Engineer: A phenylalanine juts from a helix of our target, a response regulator from Pedobacter mucosus.

The target sequence is MKRILVLDDNEDILFVMQLLLEEEGYEVKCIYNPSEFMPLMLEFKPNLVILDIQLGTQDGRALCELLQHLEDTKEIPILMMSAKTNITVMGGYSCKAEELISKPFDIEQMARTIAYHLNK

The starting minibinder is MRRNLRGARVEIRRRRRGDLVRIVVRVRSARAREEMRIEFYATTERALAFAARAARLAAEHLVRKVQ

Computed backbone of the complex, before any changes:
């Protein structure tokens, strides 16, 4: 069973993601507090990570950059989410996220995108 | 659509956006002083089924917060 970790400070988005990804047959952890992220990377060992760019005063692209500098996590595919249509994935960060996904999202498209990156 | 579900007020709105439907589900509990707003796009068939399930589970979640 593939494991997915989702970080977004909007609990309503996390609710949608939890429901969708469980329906698709994944084991899912959804968190809203960035301080929980690195411990869960080590304990849960996700196969794919989904990060919101806007995490209150923090930027999820910094976490993406961190994961890509660590041997244990640099190969894990990362999908970024954003409510802003004009934001670029990189935005001055060196992270190489696989996709940038706009919110609100198409639930069928989200499921297809996740499956693609887990199986390529 | 508006209804009460497990002691929470549920409202579901939908609008066509090309081949997709934009769904907004609002679930309110006055007892918990909480509201959830679930928003997504989907095809018409998936949209209705997912919205109904999401509304039920959100209402259950808000009710459990009070109890």

How do they meet?

Analyst: That phenylalanine, target F15, meets the binder's fourth strand and its helix. The same strand pairs with the target loop around F105. Every structure and outcome here is computed, so even a believable effect on binding remains unmeasured.

Engineer: Mutations are always in the binder, and the partners they touch are the target's. The first candidate has M36L and R53Y. M36 rests on F15, while R53 touches L19 and forms a salt bridge with E23.

Analyst: It is far inferior by the score to the start, our reference, and has no reliable pose. Losing the charge pair may contribute, but the mutations cannot be separated.

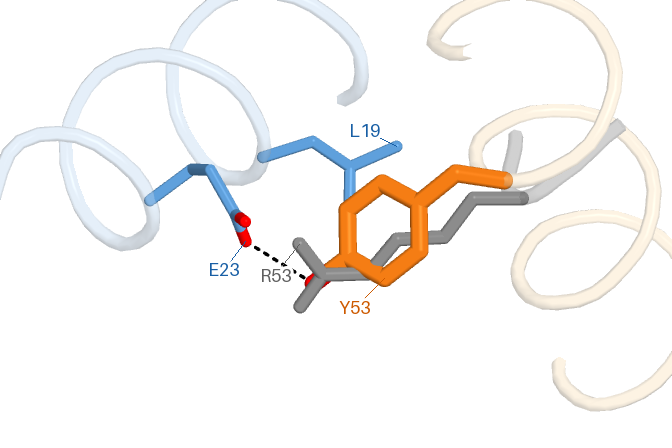
R53Y beside target L19 and E23, with the old side chain gray, the new one orange and target residues blue. Throughout, dashed lines are the polar contacts of just the one model drawn; a bond that most other predictions lack is treated as absent in the text.

Engineer: What about A54L and A58L in the helix? A54 grazes F15 and L19, and A58 lies against F15.

Analyst: The score rates it inferior. Both leucines contact F15, and L54 reaches V16, but binder I38 and L57 lose F15. Added bulk probably displaces existing packing.

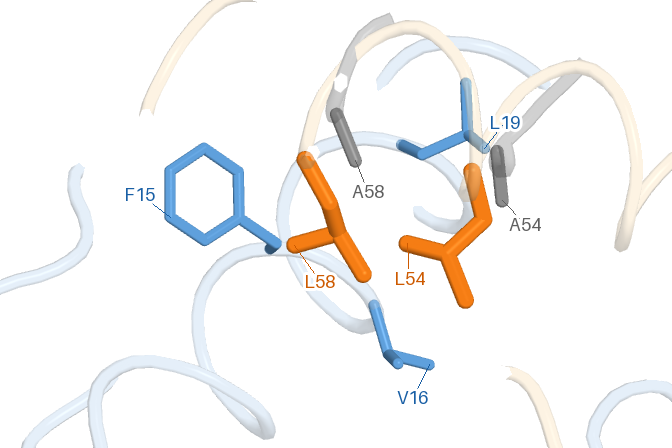
A54L and A58L with target F15, V16 and L19.

Engineer: And Y41I with F50T? Y41 lies along P104, F105 and D106, with backbone hydrogen bonds to F105 and I107. F50 covers V16, L19, L20, E23 and I107.

Analyst: Far inferior by the score. I41 keeps the tyrosine's contacts, whereas T50 retains only I107. Uncovering that largely hydrophobic patch is the likelier cause.

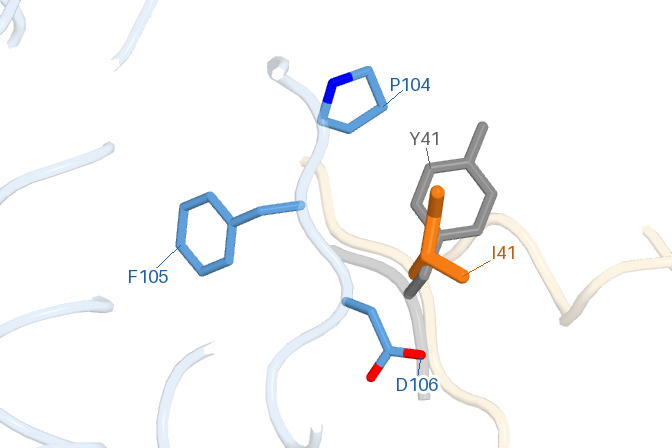
Y41I with target P104, F105 and D106.

Engineer: Take Y41W, F50Y, R53A and H61F. The old residues meet the loop, the hydrophobic patch, L19 and E23, and F15, respectively.

Analyst: This candidate is far inferior by the score, with no dependable placement. A hydroxyl might suit the patch poorly, though any of these mutations could be responsible.

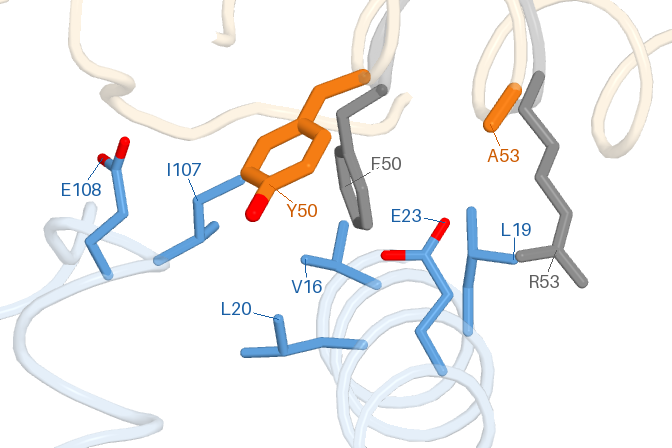
F50Y and R53A, overlaid on the earlier pose, with target V16, L19, L20, E23 and I107.

Engineer: How about R46I and A58F? R46 forms salt bridges with E23 and E24 and touches I107 and E108. A58 sits against F15.

Analyst: By the score, far inferior. I46 keeps only E108. F58 spreads over D12, F15 and V16, while binder I38 loses F15. Crowding is plausible, but neither mutation is isolated.

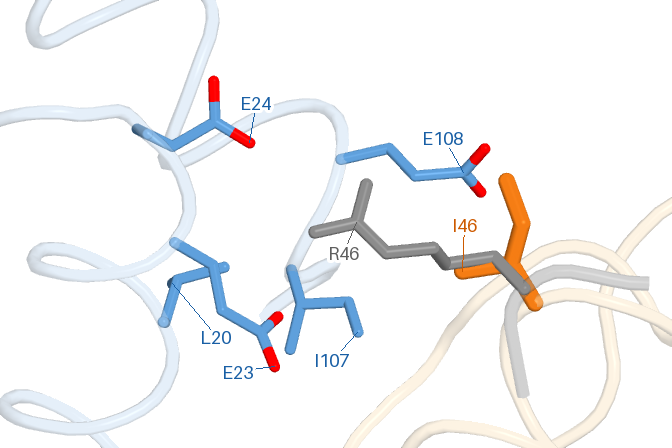
R46I with target E23, E24, I107 and E108.

Engineer: What does L57K do alone? The leucine contacts F15 and L19.

Analyst: The score is about level, so the reference stays. K57 keeps F15 and gives up L19. Lysine's long hydrocarbon stem can probably stand in for part of the leucine.

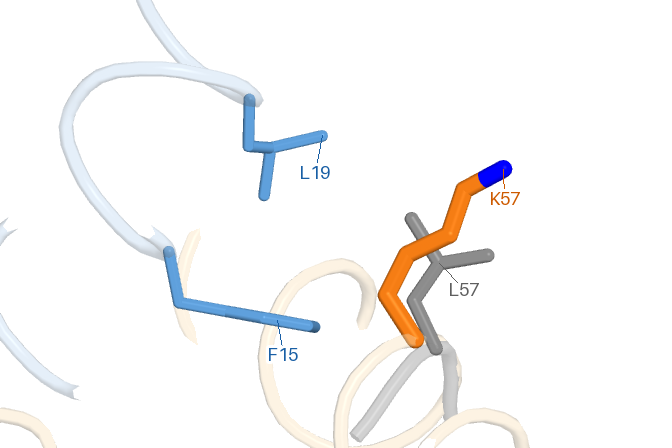
L57K with target F15 and L19.

Engineer: Consider E35M and F50V. E35 only brushes D12, while F50 spans the hydrophobic patch.

Analyst: The pair comes out far inferior by the score. M35 has no lasting contact, and V50, like threonine earlier, reaches only I107. Being hydrophobic seems insufficient without the ring's reach.

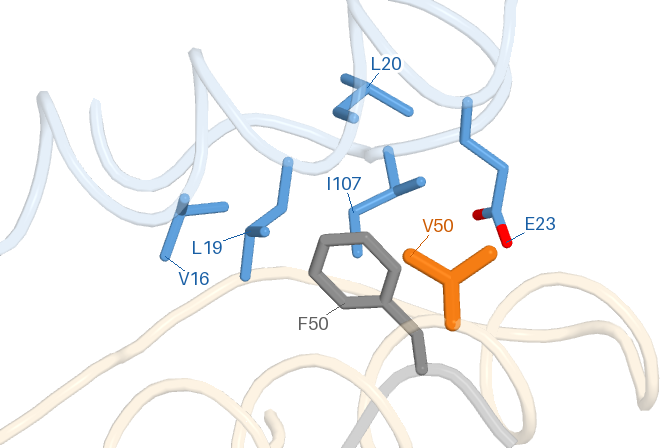
F50V with target V16, L19, L20, E23 and I107.

Engineer: And L20A, M36W, R46K and L57A? Binder L20 touches D106, M36 touches F15, R46 pairs with E23 and E24, and L57 meets F15 and L19.

Analyst: Far inferior by the score, and no trustworthy pose emerges. Trimming the leucines while enlarging M36 may spoil the fit, but there are no contacts to confirm that.

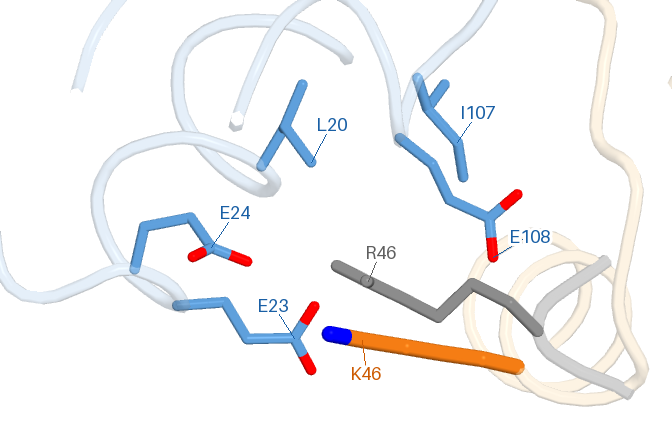
R46K with target E23, E24, I107 and E108.

Engineer: What of I38T, Y41V, R53Y and L57F? I38 sits on F15 and V16, Y41 follows the loop, R53 meets L19 and E23, and L57 meets F15 and L19.

Analyst: The score marks it far inferior, and its placement is uncertain. Polar threonine against hydrophobic residues is one suspect among several.

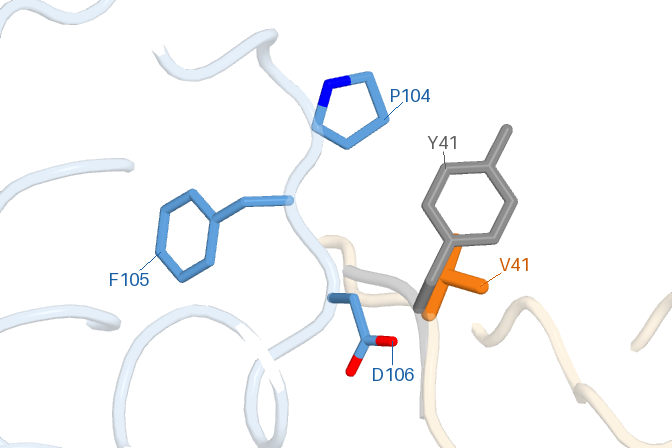
Y41V, overlaid on the earlier pose, with target P104, F105 and D106.

Engineer: T43S changes a binder loop. The threonine rests against E108 and hydrogen-bonds to it, including through the backbone.

Analyst: It is superior by the score and becomes the reference. Serine keeps the hydrogen bonds and sheds the packing contact. The methyl appears dispensable, though the contacts do not explain the gain.

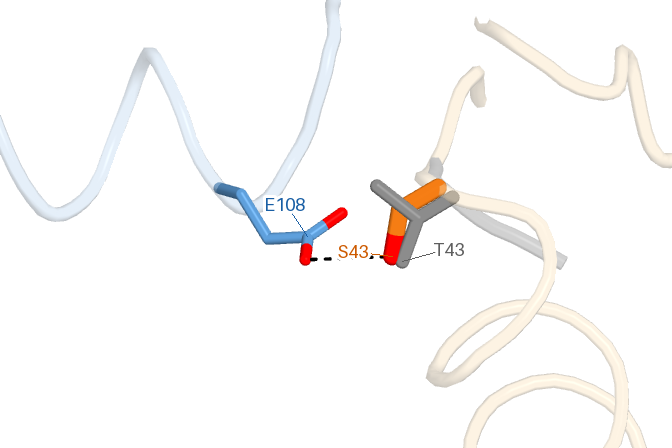
T43S with target E108.

Engineer: On that background, what about R22H, I38L, K65R and V66A? R22 grazes P104, I38 contacts F15 and V16, and K65 and V66 have no steady partner.

Analyst: Superior by the score, so all of them carry forward. L38 adds D12, and binder F40 gains V16. H22 grazes P104, R65 brushes E11, and A66 stays clear. Leucine may fit the target helix better, but the credit belongs to the group.

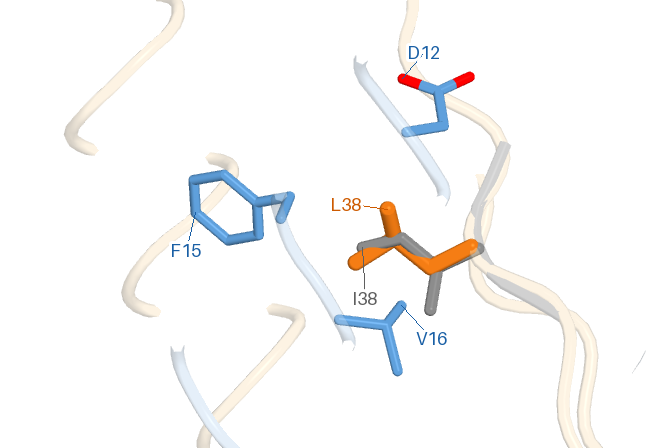
I38L with target D12, F15 and V16.

Engineer: And R46A alone? That arginine still pairs with E23 and E24 and touches I107 and E108.

Analyst: The score is essentially unchanged, and the reference keeps arginine. A46 merely skims E108, and binder F40 loses V16. Those salt bridges seem to add little, perhaps because water competes for the charges. That also points suspicion toward A58F in the R46I candidate.

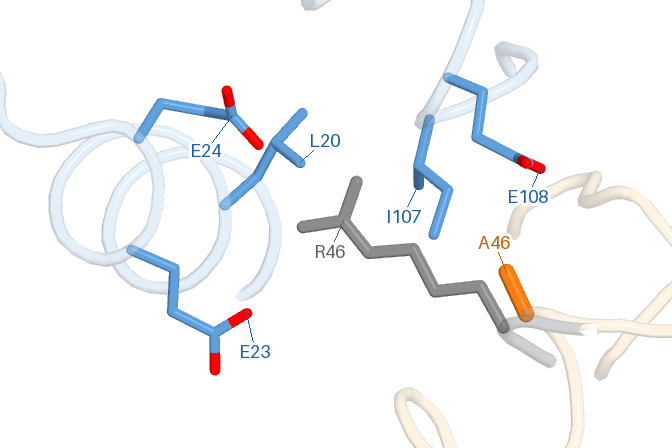
R46A with target E23, E24, I107 and E108.

Engineer: Take L38R, E39M, Y41F and R46E. L38 touches D12, F15 and V16, E39 touches P104, Y41 lines the loop, and R46 faces the glutamates.

Analyst: That is far inferior by the score, without a credible pose. Burying arginine beside F15 or placing glutamate among acids could each be costly.

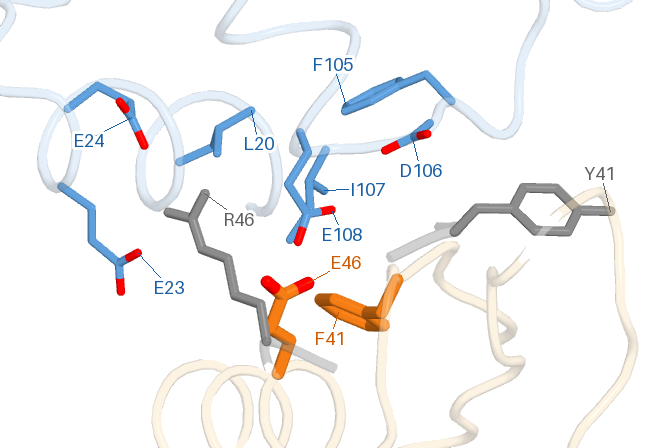
Y41F and R46E, overlaid on the earlier pose, with target E23, E24, F105, D106 and E108.

Engineer: How about E39F, S43H, R46K and A58W? E39 meets P104, S43 bonds to E108, R46 pairs with E23 and E24, and A58 meets F15.

Analyst: By the score it is far inferior. F39 keeps P104, H43 switches to D106, and K46 hardly reaches E108. W58 contacts E11 and F15, while binder M36 loses F15 and binder R37 loses its backbone bond to D12. Bulk at position 58 may again be disruptive.

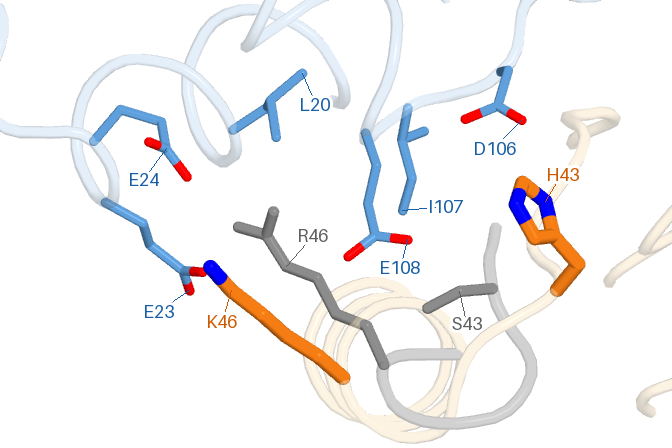
R46K and S43H with target E23, E24, D106 and E108.

Engineer: And R3Y with H61K? R3 has no steady target contact, and H61 leans on F15.

Analyst: The score finds this superior, making it the new reference. Y3 stays off the target and K61 keeps F15. Binder T44 gains a hydrogen bond to E108, and binder L20 shifts from D106 to P104. Lysine may suit the acidic surroundings, but Y3 could also act through the fold.

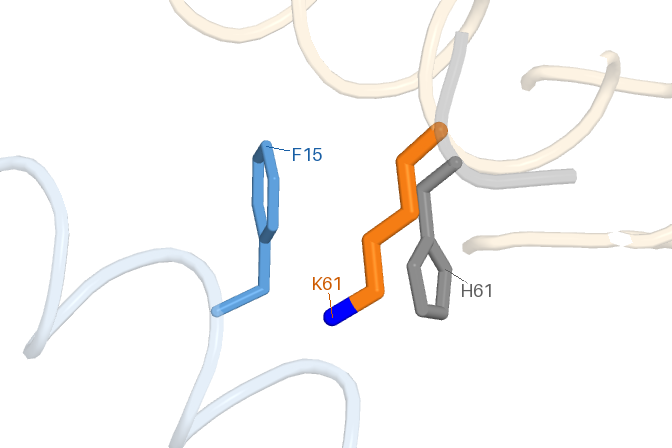
H61K with target F15.

Engineer: What about L38R, R46D, R53N and K61A? In this reference, L38 contacts F15 and V16, R46 pairs with E24 and E108, R53 pairs with E23, and K61 touches F15.

Analyst: It is far inferior by the score, with no convincing pose. It removes positive charges facing an acidic surface and puts one into hydrophobic packing, and either could hurt.

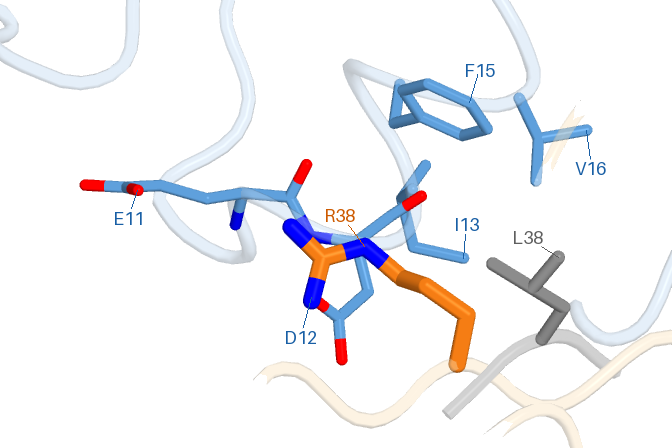
L38R, overlaid on the earlier pose, with target D12, F15 and V16.

Engineer: Which design leads overall?

Analyst: The one carrying R3Y, R22H, I38L, T43S, H61K, K65R and V66A. It is far superior to the start by the score, and its predicted interface is confident.

Its sequence is MRYNLRGARVEIRRRRRGDLVHIVVRVRSARAREEMRLEFYASTERALAFAARAARLAAEKLVRRAQ

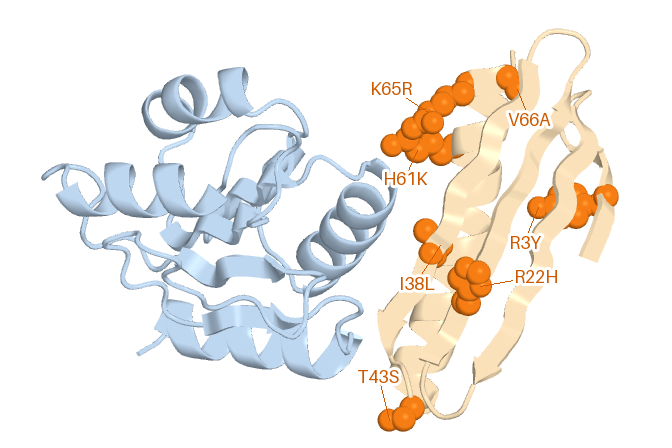
The final complex, with the target pale blue, the binder pale orange and side chains that differ from the start as orange spheres.

Engineer: So what does this target want from a binder?

Analyst: The predictions favor a strand whose backbone pairs with target F105 and I107, here through binder Y41, and phenylalanine at binder position 50 covering target V16, L19, L20 and I107. Around target F15, they favor hydrophobic M36 and L38, small A58 and long K61 on the binder. Small hydroxyl side chains suit the binder loop beside target E108. Binder R46, R53 and R65 meet the target's acidic rim, although position 46 tolerates alanine, and nearby 57 tolerates lysine.

The predictions disfavor shrinking binder position 50, enlarging 58, polar or charged residues at 38, and acids at 46. Each of those warnings comes from combined mutations, so each remains an inference.